Q: The target is the damage-inducible protein DinB from Heyndrickxia ginsengihumi: MNELAKQLVRYHIWANQQLISHLKTLPSELFHTKVESVFPTLAETFGHIISVDYVWLSRINKEKPSKIQKWTFQTVAEVEKALSELKMKYKLMFQKEDDITRMVSYKNTKGELFTQTLFELIQHIVNHGTYHRGNLAAMIRQLGYQGTSTDYITFLRIQNS

The starting design is a 63-residue minibinder: MSRRELSSAELRELARELAEMVRESDDGEFTEEDFEALIDLLKSYFSPAETARLRAFLEEYRR

Where do they meet?

A: On a mostly helical patch of the target, where hydrophobic M88 and L92 lie among K87, K89, K91 and K96. Every structure and change in binding described here is predicted, not measured.

Q: Binder L14 rests against target K91, L92 and Q95, and S25 grazes target S84. Is L14F+S25Q a gain-of-affinity change?

A: No, it reduces predicted affinity, and no reliable binding pose emerges. Phenylalanine may be too bulky, though either substitution could be responsible. The start remains the working design, which changes only when a step improves on it.

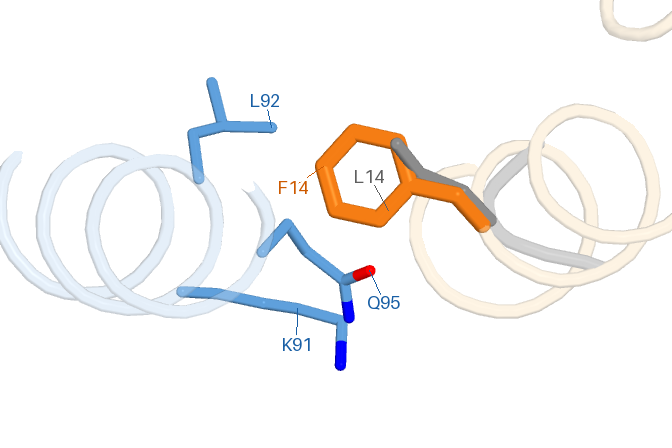
L14F overlaid on the earlier pose, with the old side chain gray, the new one orange, and target K91, L92 and Q95 blue. These views use one predicted model apiece and draw its polar contacts as dashes; the discussion ignores those that don't recur across predictions.

Q: Binder R3 and E24 brush target K96 and K87, respectively. Would R3N+E24Q help or hurt the interaction?

A: Neither, really, in the prediction. N3 still brushes K96, while Q24 has no lasting contact. Such light contacts probably contribute little at this stage.

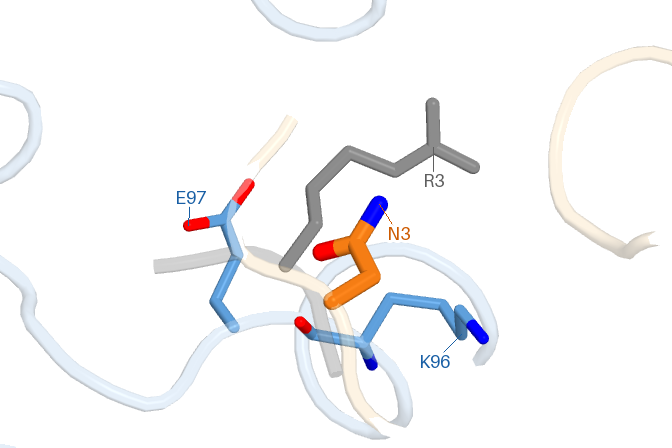
R3N beside target K96 and E97.

Q: Binder L42 and F46 both lean on target L92, and F46 also on K96. Could L42A+F46L boost binding?

A: Yes, predicted binding improves, and both substitutions enter the working design. A42 still meets L92, and L46 meets K96. Binder R3 gains a hydrogen bond to target N61, while binder L6 and L18 settle against target K96 and M88. Smaller side chains may let the binder seat better, though neither substitution can be credited alone.

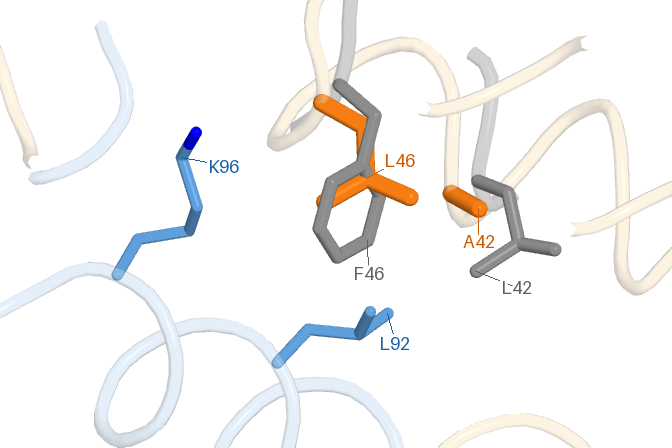
L42A+F46L with target L92 and K96.

Q: Binder L14 contacts target K91, L92 and Q95, and E50 forms a salt bridge with target K96. Does L14A+E50F gain affinity?

A: No, predicted affinity falls sharply, and the binder cannot be placed reliably. Alanine probably leaves a gap, and phenylalanine cannot form a salt bridge.

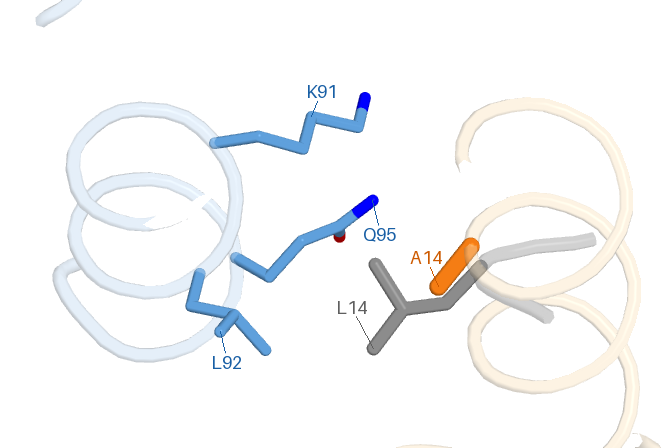
L14A overlaid on the earlier pose, by target K91, L92 and Q95.

Q: Binder E17 and E50 pair with target K91 and K96, respectively. Would E17T+E50I help or hurt?

A: Hurt, badly, with no dependable complex predicted. Removing the charge partners of both lysines is the likely cause.

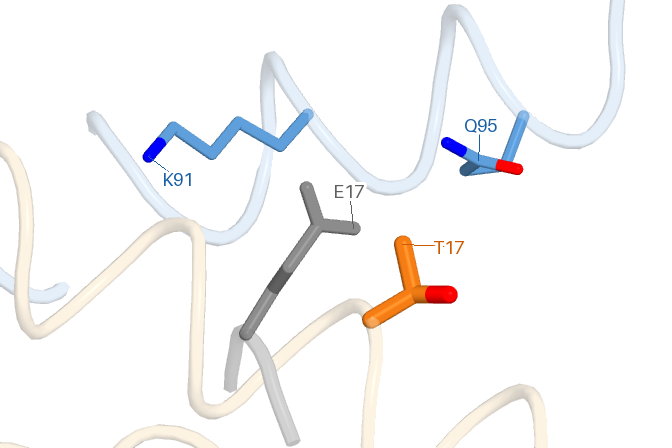
E17T near target K91 and Q95.

Q: L46, in a binder loop, lies against target K96. Could L46D boost binding?

A: No, it is expected to reduce binding greatly, and the pose becomes uncertain. Lysine has a long hydrocarbon stem beneath its charge, which may suit leucine better than a short, charged aspartate.

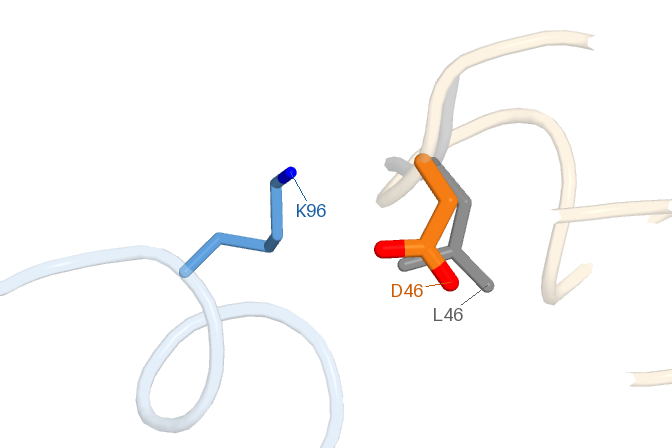
L46D overlaid on the earlier pose, by target K96.

Q: On the binder's first helix, L14 touches target K91, L92 and Q95, and M21 touches target M88 and K91. Is L14F+M21E a gain-of-affinity change?

A: No, modelled affinity drops steeply, with no clear pose. Crowding at 14, a charge against hydrophobic M88, or both could explain it.

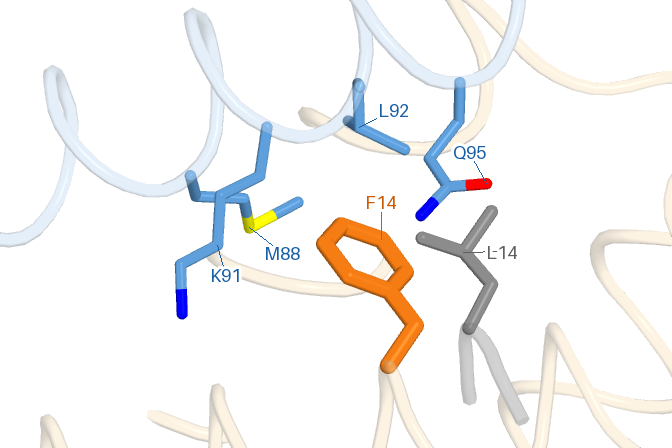
L14F among target M88, K91, L92 and Q95.

Q: Take binder L14 again, on that same patch, and E50, paired with target K96. Would L14A+E50D help or hurt?

A: Hurt, by a wide predicted margin, leaving the placement unresolved. Aspartate keeps the charge but may lack the reach, though losing leucine could be enough by itself.

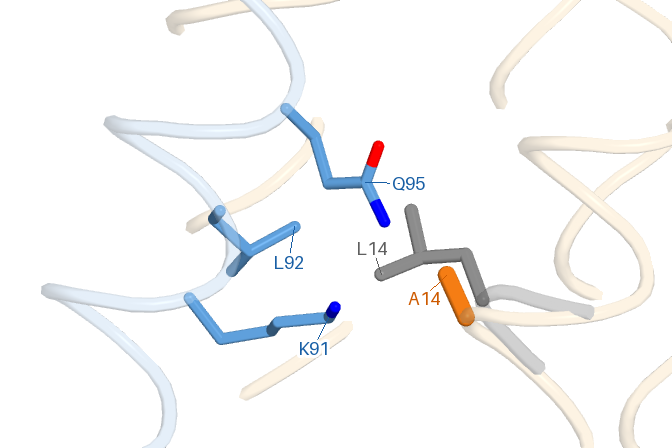
L14A superimposed on the earlier pose, near target K91, L92 and Q95.

Q: Binder L6 sits against target Q95 and K96, while D26 has no regular partner. Could L6M+D26N boost binding?

A: No, computed binding is much weaker, without a trustworthy pose. Leucine's branched shape may matter, or D26 may support its own loop.

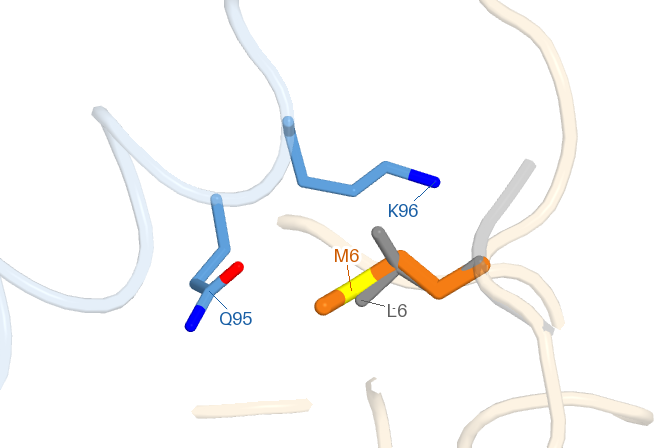
L6M overlaid on the earlier pose, by target Q95 and K96.

Q: Binder M21 rests on target M88 and K91, and E24 now forms a salt bridge with target K87. Does M21L+E24K gain affinity?

A: No, predicted affinity is far lower, and no convincing complex forms. K24 would face a like charge, and leucine may fit less well than flexible methionine.

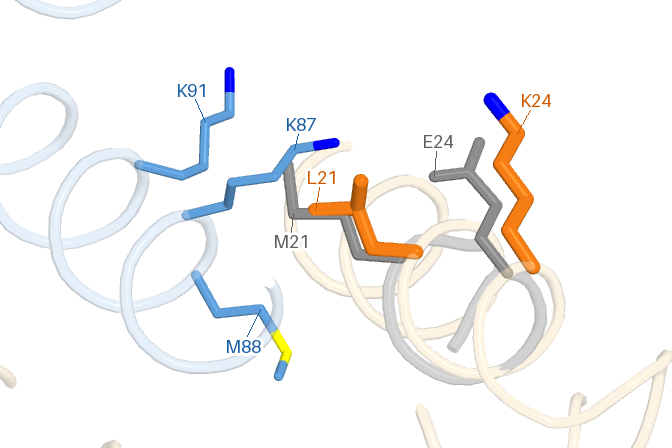
M21L+E24K overlaid on the earlier pose, by target K87, M88 and K91.

Q: S44, on the binder's second helix, touches target E63. Would S44E help or hurt?

A: Help, according to the prediction, so it joins the working design. E44 forms a salt bridge with target K89 and a backbone hydrogen bond to target N61. These apparently outweigh the loss of binder Y45's hydrogen bond to N61 and binder A42's contact with target L92.

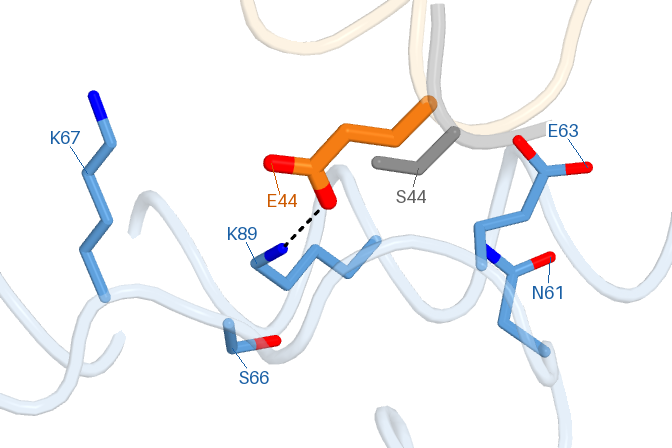
S44E with target N61, E63 and K89.

Q: Binder M1 grazes target D98, and S2 skims target K96, E97, D98 and R102. Could M1S+S2H boost binding?

A: Yes, it is predicted to, and both carry forward. S1 has no lasting contact, while H2 lies against target R102. That packing may explain the gain, but the substitutions are not tested separately.

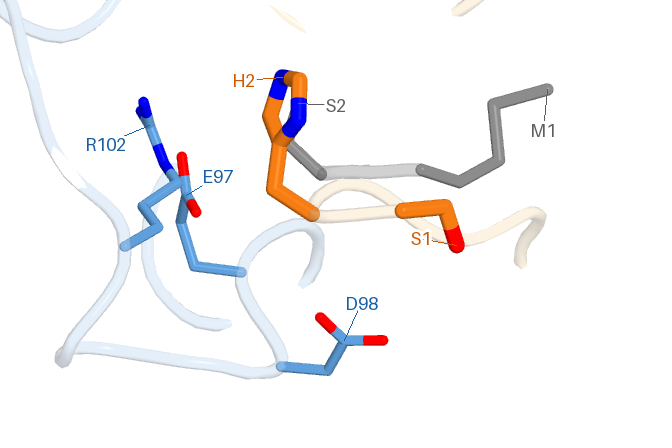
M1S+S2H near target E97, D98 and R102.

Q: Binder E13 and F35, both in helices, make no consistent target contact. Is E13Q+F35L a gain-of-affinity change?

A: No, it greatly reduces predicted affinity. Neither new residue engages the target, and binder R4 loses its hydrogen bond to the backbone of target Q95. Direct contacts explain little here; the binder's own fold may be disturbed.

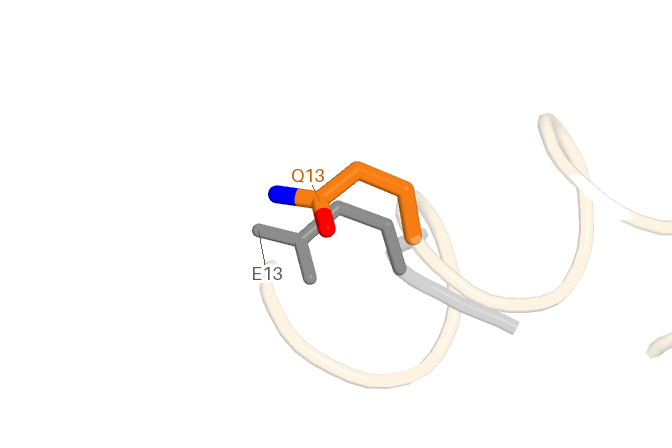
E13Q, with no target residue close enough to show.

Q: E50, on the binder's third helix, pairs with target K96. Would E50G help or hurt?

A: Hurt, severely, with no reliable pose predicted. Glycine removes the charge and may also loosen the helix.

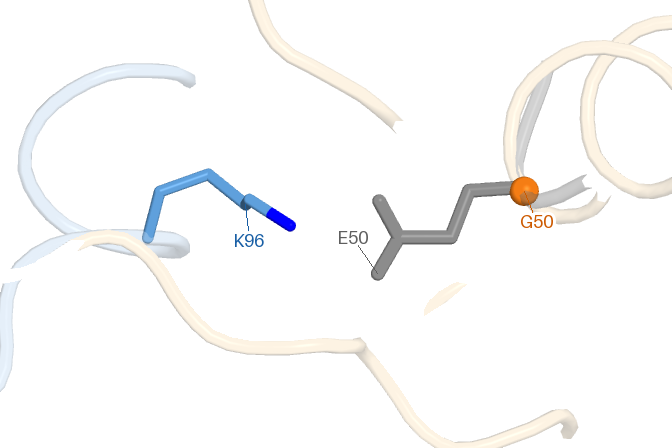
E50G overlaid on the earlier pose, by target K96.

Q: Could E50Q, at that same salt bridge, boost binding?

A: No, modelled binding is again far weaker and the pose uncertain. Glutamine has about glutamate's size and suits helices, so the missing negative charge is the likeliest common cause.

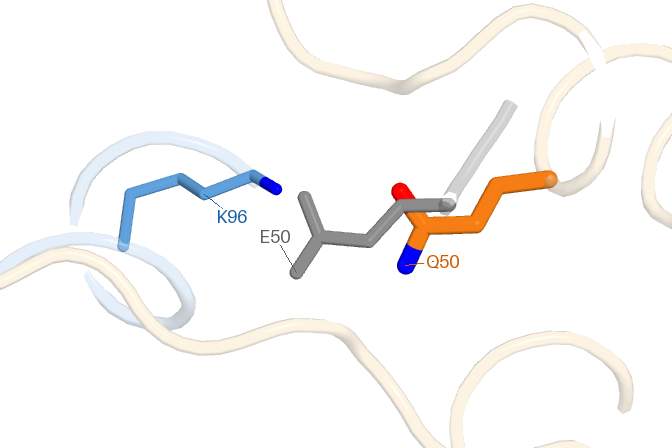
E50Q beside target K96.

Q: Binder R3 hydrogen-bonds to target N61 and pairs with E97, but lies near the target's positive R102. Binder R63 has no regular contact. Does R3G+R63Q gain affinity?

A: Yes, predicted affinity improves, and the working design takes both. G3 only grazes target K96, and Q63 stays unengaged. Relief of repulsion or a freer loop may outweigh the lost bonds, though R63Q could also contribute by lowering the positive charge brought to a lysine-rich site.

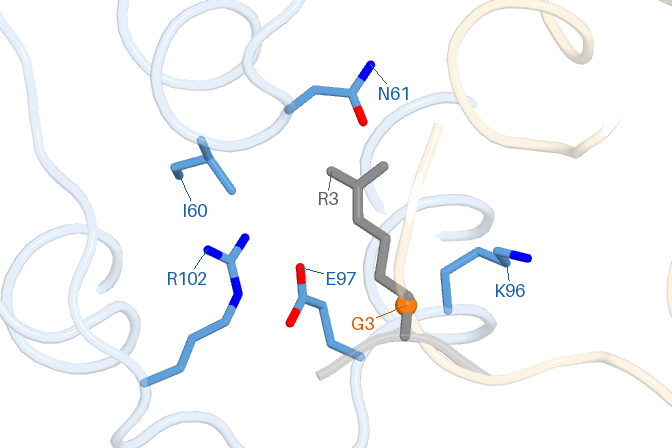
R3G with target N61, K96, E97 and R102.

Q: Binder E17 packs and pairs with target K91, and S25 brushes target S84. Would E17D+S25A help or hurt?

A: Neither, really, as computed, so the pair is not kept. D17 retains the salt bridge and A25 the light touch, suggesting that a shorter acid suffices here.

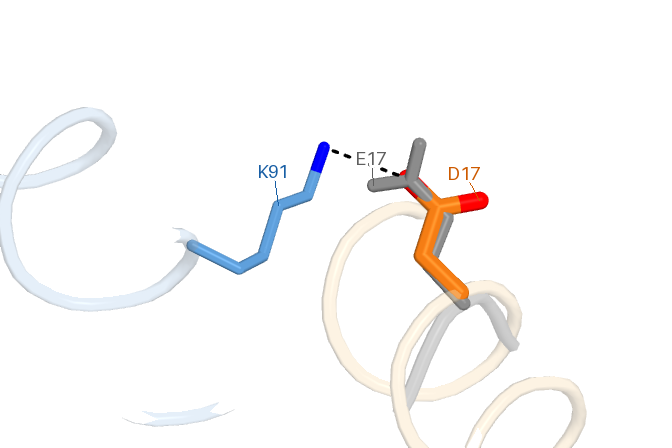
E17D beside target K91.

Q: Binder E5, in a loop, has no lasting contact, while E17 pairs with target K91. Could E5P+E17D boost binding?

A: No, predicted binding falls a long way. D17 keeps its salt bridge and P5 grazes target K96, but binder L46 loses a contact with target L92. Since E17D is tolerated alongside S25A, suspicion falls on proline restricting the loop.

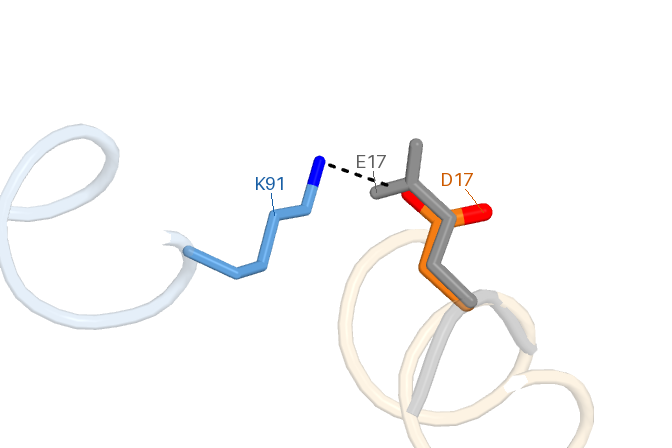
E17D with target K91.

Q: L38, on the binder's second helix, only just reaches target M88. Is L38F a gain-of-affinity substitution?

A: No, expected affinity is much lower, and the binder has no settled placement. The larger ring may crowd the interface or the binder's core.

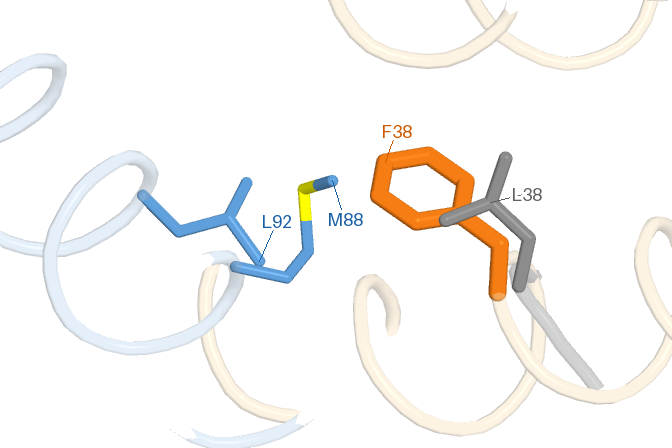
L38F near target M88 and L92.

Q: Which design comes out best overall?

A: The one carrying M1S+S2H+R3G+L42A+S44E+F46L+R63Q: SHGRELSSAELRELARELAEMVRESDDGEFTEEDFEALIDLAKEYLSPAETARLRAFLEEYRQ

It is predicted to bind far better than the start, with a confidently modelled interface.

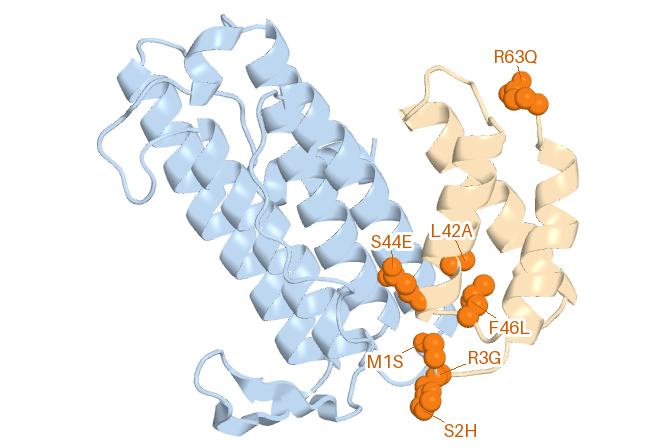
The final complex, with the target pale blue, the binder pale orange, and side chains that differ from the start as orange spheres.

Q: What does this target want from a binder?

A: The predictions favor a hydrophobic center bordered by acids. Binder L18, M21, V22, L41, Y45 and L46 cover the area around target M88 and L92, with binder L6 and L14 alongside target Q95. Binder E17, E24, E44 and E50 pair with target K91, K87, K89 and K96, respectively. Single substitutions support glutamate at 44 and 50, while 17 appears to accept aspartate.

They also favor smaller side chains at binder 42 and 46, taken together, and an N-terminal loop where R4 hydrogen-bonds to target Q95 and K96. Histidine at 2 and glycine at 3 each belong to a favorable pair.

They argue against neutralizing binder E50, or placing aspartate at 46 or phenylalanine at 38. Less certainly, since these come from paired changes, they disfavor resizing L14, replacing L6 or M21, reversing the charge at 24, putting proline at 5, and altering residues such as F35 that may support the fold.